Researcher: The target is the ribosomal protein S18 acetylase RimI-like enzyme from Shewanella.

Target sequence: MLIRRMTAADVDAVSAVCMRSFSKTVAASLPPAGVQTFATVAAATAFLQRLQQGSIILVATDAAHITGVIELSAANHVVMFFVDPDFQLQGIGKQLLKTVLQYATAKEVTVNASLYSVPVYRKAGFECHGEVAEKAGLIYQPMVMHR

Starting minibinder: SWAEDLAERLIREARENGESIAEAVRTVLEILIMFAPPRMTKKAFRKLVREVKDDVSYEEIREILEDLLRTEYNRGKKELIEELLEILEEVKNQ

Here is the predicted structure of the unmutated complex.
Amino acid sequence: MLIRRMTAADVDAVSAVCMRSFSKTVAASLPPAGVQTFATVAAATAFLQRLQQGSIILVATDAAHITGVIELSAANHVVMFFVDPDFQLQGIGKQLLKTVLQYATAKEVTVNASLYSVPVYRKAGFECHGEVAEKAGLIYQPMVMHR
Amino acid sequence: SWAEDLAERLIREARENGESIAEAVRTVLEILIMFAPPRMTKKAFRKLVREVKDDVSYEEIREILEDLLRTEYNRGKKELIEELLEILEEVKNQ
Repeated sequence: MLIRRMTAADVDAVSAVCMRSFSKTVAASLPPAGVQTFATVAAATAFLQRLQQGSIILVATDAAHITGVIELSAANHVVMFFVDPDFQLQGIGKQLLKTVLQYATAKEVTVNASLYSVPVYRKAGFECHGEVAEKAGLIYQPMVMHR
Repeated sequence: SWAEDLAERLIREARENGESIAEAVRTVLEILIMFAPPRMTKKAFRKLVREVKDDVSYEEIREILEDLLRTEYNRGKKELIEELLEILEEVKNQ
């Protein structure tokens, strides 16, 4: 397993991993509007534009295969975090999160976690802050890590 | 940008369906604040305010932003939302 910065050449593979993971873990619990919202923000062109605007996007690779992705915006907010369902239980998520947090410069790092992902963030030192919310059809738990 | 394209689409759809433009603005802002980098969000917001000026008052947009500022889900985006409030004031005074 190798963790590296995403490049423009990765955008289709990154989008595909996010959509596949989302479809298998989160999508069934959301209204159709939430699925459409996620498809918009996880599109290859949307990833490329966020990369070009300075988001830190890391990929985990196994040979030429992208097995996970994490995105940190503004050095303080986790935007995307997905691991390929077929590559779980290999510590990929833990390593992605540990690595991306090295780029965080703020006293607090935030995430709006899917309910599915709350335990992973909690093990990494995030705590729930506020109540579960639904916005634009997405359901999430706000979480904060104090550094 | 995808942010500007999303905003244009959601406003157009609300107009075509006779839905609340103010609620469409809220939905756009929620998505942008959650997912878009600050610079992209600010650019799309400035365009959005101009697009909806005949449908949604300055005070309605201000109230939406103040509501978003107070929610815990936006805790990590407080500075960005405050900057959006400043942009709104700039546009009002043009």

Modeller: All structures and binding effects here are computed predictions, with no experimental measurements behind them.

Researcher: The first round makes D67E in the binder. What happens?

Modeller: Affinity is expected to stay about the same, so the starting design remains the parent. Position 67, in helix 4, keeps its negative charge, and neither side chain makes lasting contact with the target. Binder Tyr73 loses its contact with target Pro142, at no evident cost.

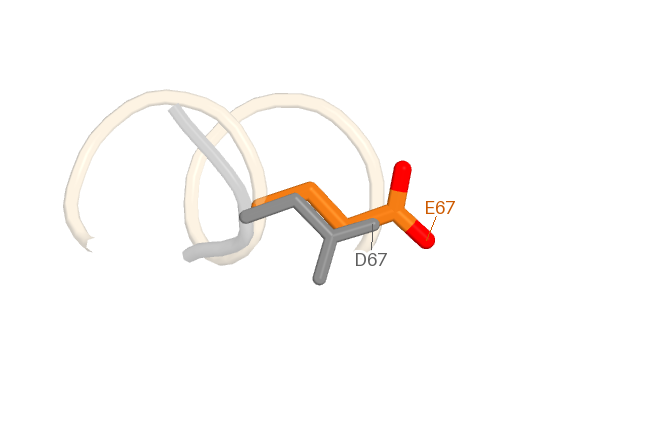
D67E, with no target residue near enough to draw; close-ups show the old side chain in gray, the new in orange and target residues in blue. These views use one predicted model apiece and draw its polar contacts as dashes; some don't hold up in repeat predictions, and the text doesn't count them.

Researcher: What about R9Y/F35M?

Modeller: The pair is expected to reduce affinity sharply and is dropped. In the parent, helix 1's Arg9 only grazes target Thr40, while helix 2's Phe35 sits against target Val41, Val79, Met80 and Leu138. The variant cannot be placed reliably on the target. Flexible methionine may fill that hydrophobic patch less well than an aromatic ring, though R9Y could also contribute.

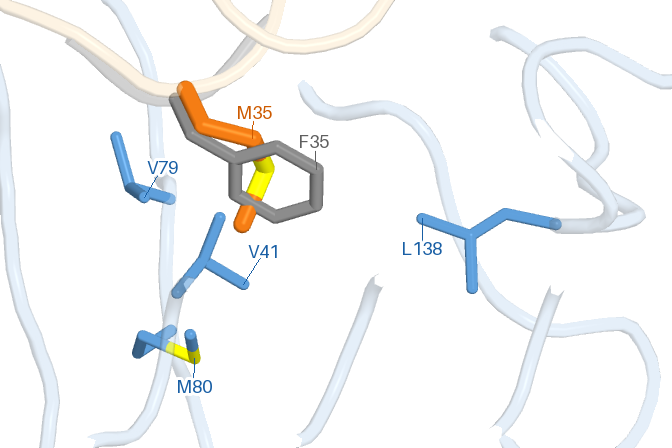
F35M beside target Val41, Val79, Met80 and Leu138.

Researcher: And E30K/F35L?

Modeller: This too is expected to reduce affinity greatly, so the parent stays. No dependable binding arrangement emerges. Binder Glu30, in helix 2, forms a salt bridge with target Lys135 in the parent, so lysine would bring like charges together. Leucine at 35 remains hydrophobic but offers less surface than phenylalanine. Either change could be responsible.

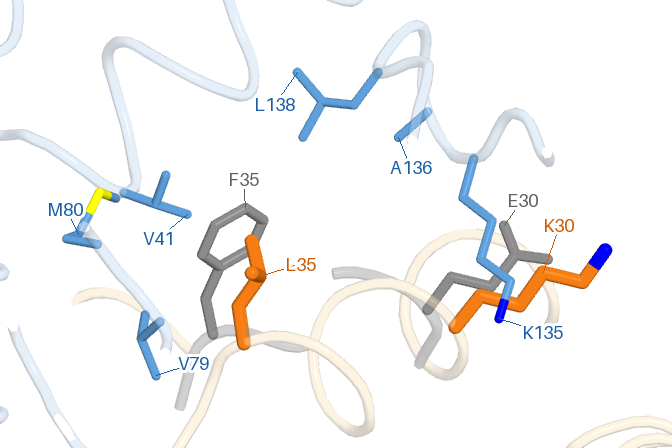
E30K/F35L with target Val41, Val79, Met80, Lys135, Ala136 and Leu138.

Researcher: How does I31T/M40E fare?

Modeller: It is expected to enhance affinity greatly and becomes the parent. In helix 2, Ile31 rests against target Thr37 and Ala136, whereas the smaller, more polar threonine only brushes these and Val41. In helix 3, Met40 contacts target Gln49 and Gln53, and glutamate keeps just Gln49.

The binder also shifts. Its Trp2 gains packing and a hydrogen bond to the backbone of target Thr40, while losing its own backbone bond to target Gln49. Its Met34 moves from target Tyr140 to Lys135, and its Glu30 loses the salt bridge. The new seating may explain the gain, but neither substitution can be credited alone.

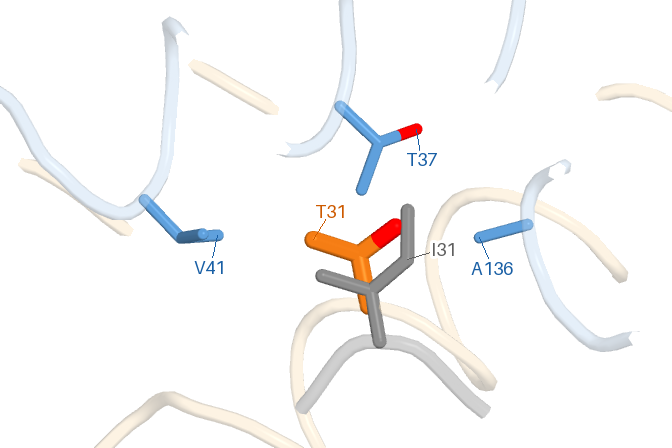
I31T near target Thr37, Val41 and Ala136.

Researcher: What does Y73I do on that parent?

Modeller: The substitution is expected to enhance affinity and is carried forward. The parent's loop residue Tyr73 lies against target Thr110, His129, Pro142 and Val144, and hydrogen-bonds to Asn112 and the Val111 backbone. Isoleucine retains only the packing with Thr110, His129 and Pro142.

However, binder Asn74 trades a hydrogen bond to the backbone of target Ala75 for one to Asn76, plus packing against Thr110. Binder Leu6 gains contact with target Thr40, while binder Lys77 loses its hydrogen bond to target His77. A compact, branched side chain may let the loop settle more favorably.

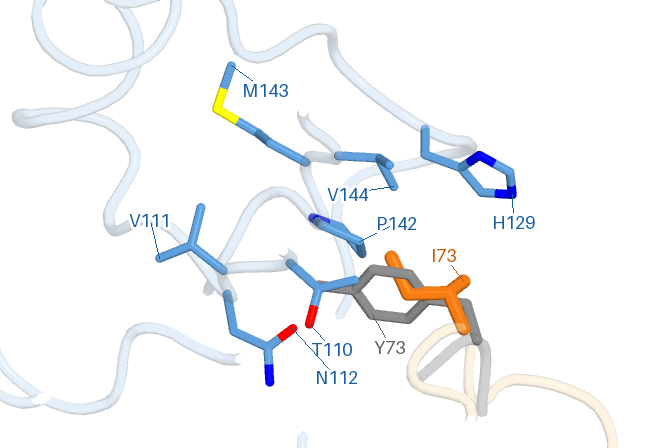
Y73I among target Thr110, Val111, Asn112, His129, Pro142 and Val144.

Researcher: What comes of F35M/N74L?

Modeller: Together they are expected to reduce affinity steeply, and neither is kept. The variant has no trustworthy bound position. Leucine's side chain cannot make the hydrogen bonds from binder Asn74 to target Asn76 and Thr110, and methionine again removes the ring from the hydrophobic patch. Both losses plausibly matter.

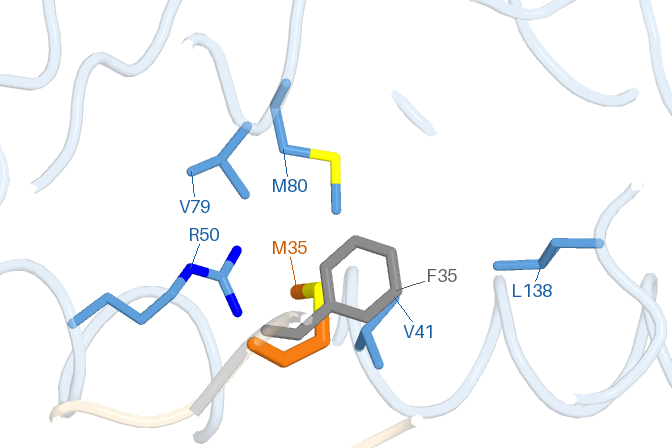
F35M laid onto the parent's pose, with target Val41, Arg50, Val79, Met80 and Leu138.

Researcher: And N74T by itself?

Modeller: That alone is expected to reduce affinity greatly, so Asn74 stays. The binder's placement becomes uncertain. Threonine is polar, but it branches near the backbone and lacks an amide, so it probably cannot reproduce asparagine's hydrogen bonds with target Asn76 and Thr110.

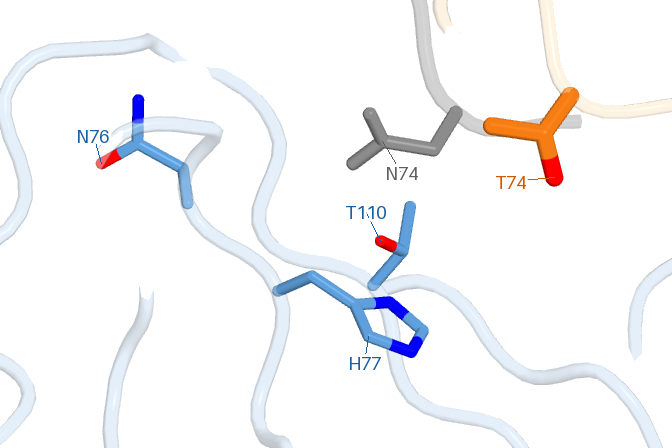
N74T beside target Asn76, His77 and Thr110.

Researcher: What is the effect of P37A?

Modeller: It is expected to reduce affinity by a wide margin and is discarded. Binder Pro37, in the loop before helix 3, nestles against target Gln49, Arg50 and Gln53, while alanine barely reaches the latter two. Distant contacts rearrange too, with binder Asn74 losing its bond to target Asn76. Proline's ring likely supplies both packing surface and a restrained loop shape.

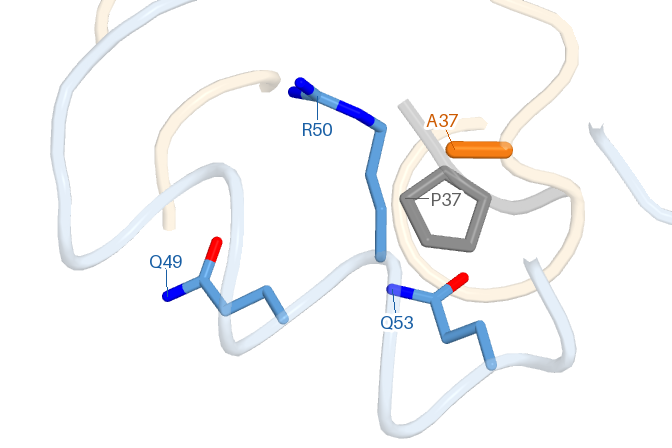
P37A facing target Gln49, Arg50 and Gln53.

Researcher: How about R39S?

Modeller: Predicted affinity is essentially unchanged, and the parent is retained. Binder Arg39, in helix 3, skims target Gln53, and serine forms a hydrogen bond with it. That bond may simply replace bonds to water, giving little net benefit.

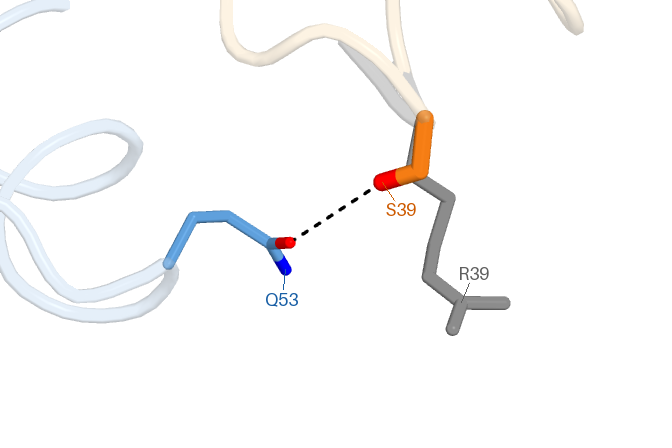
R39S next to target Gln53.

Researcher: What happens with S1N/F35D?

Modeller: This round is expected to reduce affinity severely and is set aside. No convincing complex is predicted. The parent's terminal Ser1 hardly meets target Gln49, so suspicion falls on position 35, where aspartate would put a charge against hydrophobic side chains. Burying an unpaired charge is costly, though the pair does not isolate that effect.

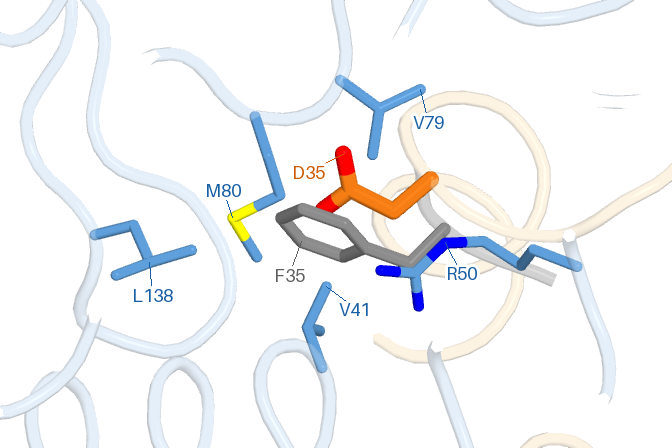
F35D with target Val41, Arg50, Val79, Met80 and Leu138.

Researcher: And L6N/N74Q?

Modeller: The combination is expected to reduce affinity greatly, leaving the parent in place. In helix 1, Leu6's packing against target Thr40 dwindles to a light touch with asparagine. Binder Gln74 hydrogen-bonds to target Asn112 instead of Asn76 and Thr110. The binder moves, and its Phe35, Pro37 and Leu68 lose contact with target Met80, Arg50 and Lys135, respectively. Glutamine's extra methylene may misplace the amide, although L6N could share the blame.

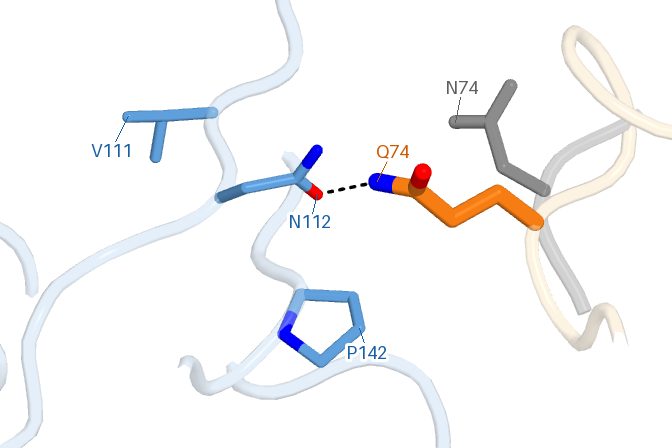
N74Q, with the old binder laid onto the new pose, near target Val111, Asn112 and Pro142.

Researcher: Where does I73M lead?

Modeller: Methionine is expected to reduce affinity, so isoleucine is kept. It preserves packing with target His129 and Pro142, and adds contact with Gly130 and a backbone hydrogen bond to His129. But it gives up target Thr110, and among other rearrangements binder Asn74 loses its bond to target Asn76. As with tyrosine, a longer side chain seems to position the neighboring asparagine less well.

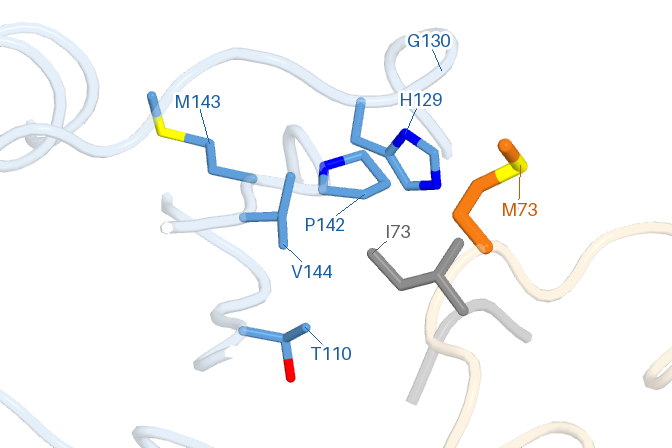
I73M among target Thr110, His129, Gly130, Pro142, Met143 and Val144.

Researcher: What about E30L/P37A?

Modeller: These are expected to reduce affinity sharply and are not adopted. How the variant would dock is unresolved. The parent's Glu30 lies against target Lys135 and hydrogen-bonds to the backbone of Ala136, a bond leucine's side chain cannot make. Since P37A is already very damaging alone, this says little about position 30 itself.

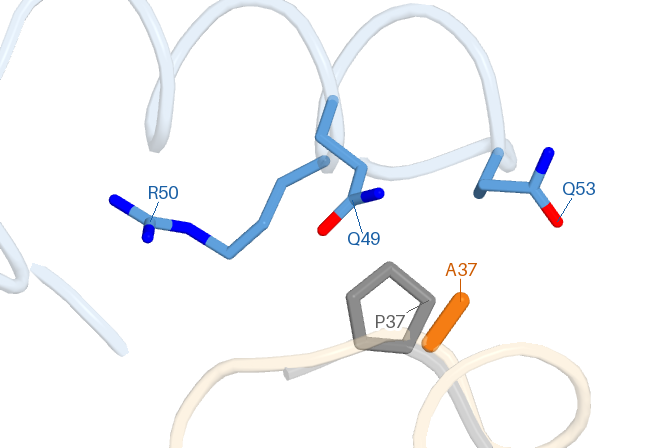
P37A laid onto the parent's pose, with target Gln49, Arg50 and Gln53.

Researcher: How does E13P turn out?

Modeller: No appreciable change in affinity is expected, and the parent stands. Glu13, in helix 1, only just reaches target Gln36, and proline has no persistent contact. Binder Leu6 and Arg9 lose their packing and hydrogen bond, respectively, with target Thr40. Proline often disrupts helices, and the contacts do not explain its tolerance here.

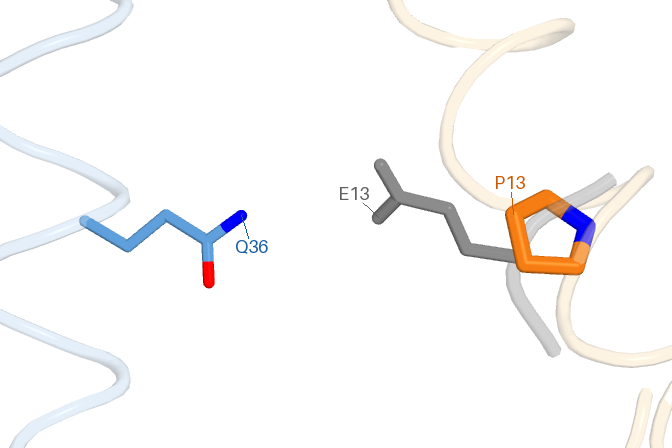
E13P near target Gln36.

Researcher: What does A3P/K92M do?

Modeller: The pair is expected to enhance affinity and becomes the parent. At the start of helix 1, Ala3 grazes target Gln49, whereas proline packs against it. Binder Trp2 gains a hydrogen bond to the same glutamine, while binder Leu6 loses contact with target Thr40. Position 92, in helix 5, has no stable target contact before or after. Proline is readily accommodated in a helix's first turn and may steady Trp2, but its effect is not separated from that of K92M.

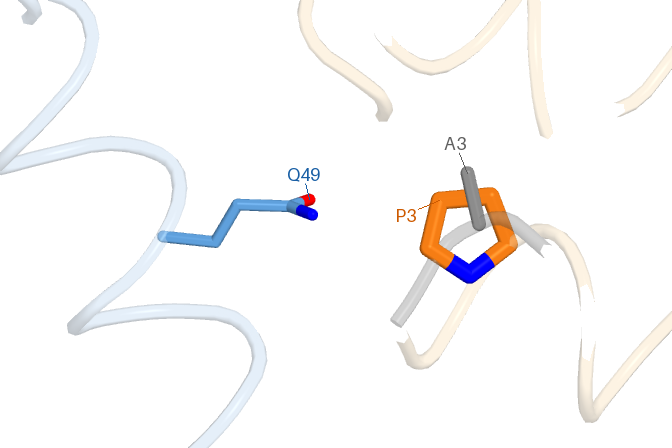
A3P beside target Gln49.

Researcher: Which design is best overall?

Modeller: The one carrying A3P/I31T/M40E/Y73I/K92M. Together these are expected to enhance affinity greatly over the start, and the interface is predicted with confidence.

Final sequence: SWPEDLAERLIREARENGESIAEAVRTVLETLIMFAPPRETKKAFRKLVREVKDDVSYEEIREILEDLLRTEINRGKKELIEELLEILEEVMNQ

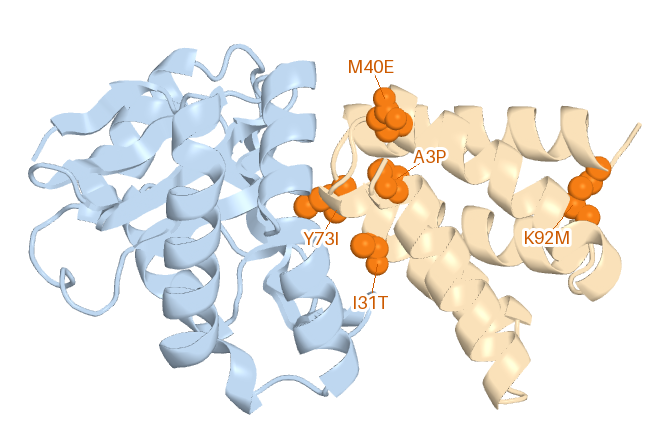
The final complex, with the target pale blue, the binder pale orange and side chains that differ from the start as orange spheres.

Researcher: So what does this target want from a binder?

Modeller: The predictions favor phenylalanine at binder position 35, against target Val41, Val79, Met80 and Leu138. Every variant replacing it fares much worse, though each carries a second substitution. Single substitutions give firmer support to proline at 37 against target Gln49, Arg50 and Gln53, asparagine at 74 bonding to target Asn76 and Thr110, and compact isoleucine at 73 against target Thr110, His129 and Pro142.

Around these, binder Trp2 covers target Thr40, Val41, Ala46 and Gln49, while binder Glu30, Met34, Leu68 and Thr71 gather around target Lys135. Binder Thr31 with Glu40, and Pro3 with Met92, are supported only as pairs.

The predictions argue against a charged or nonaromatic residue at 35, removing the ring at 37, altering the amide or its reach at 74, and longer side chains at 73. An added hydrogen bond, as at 39 or 73, is not enough by itself to raise predicted affinity.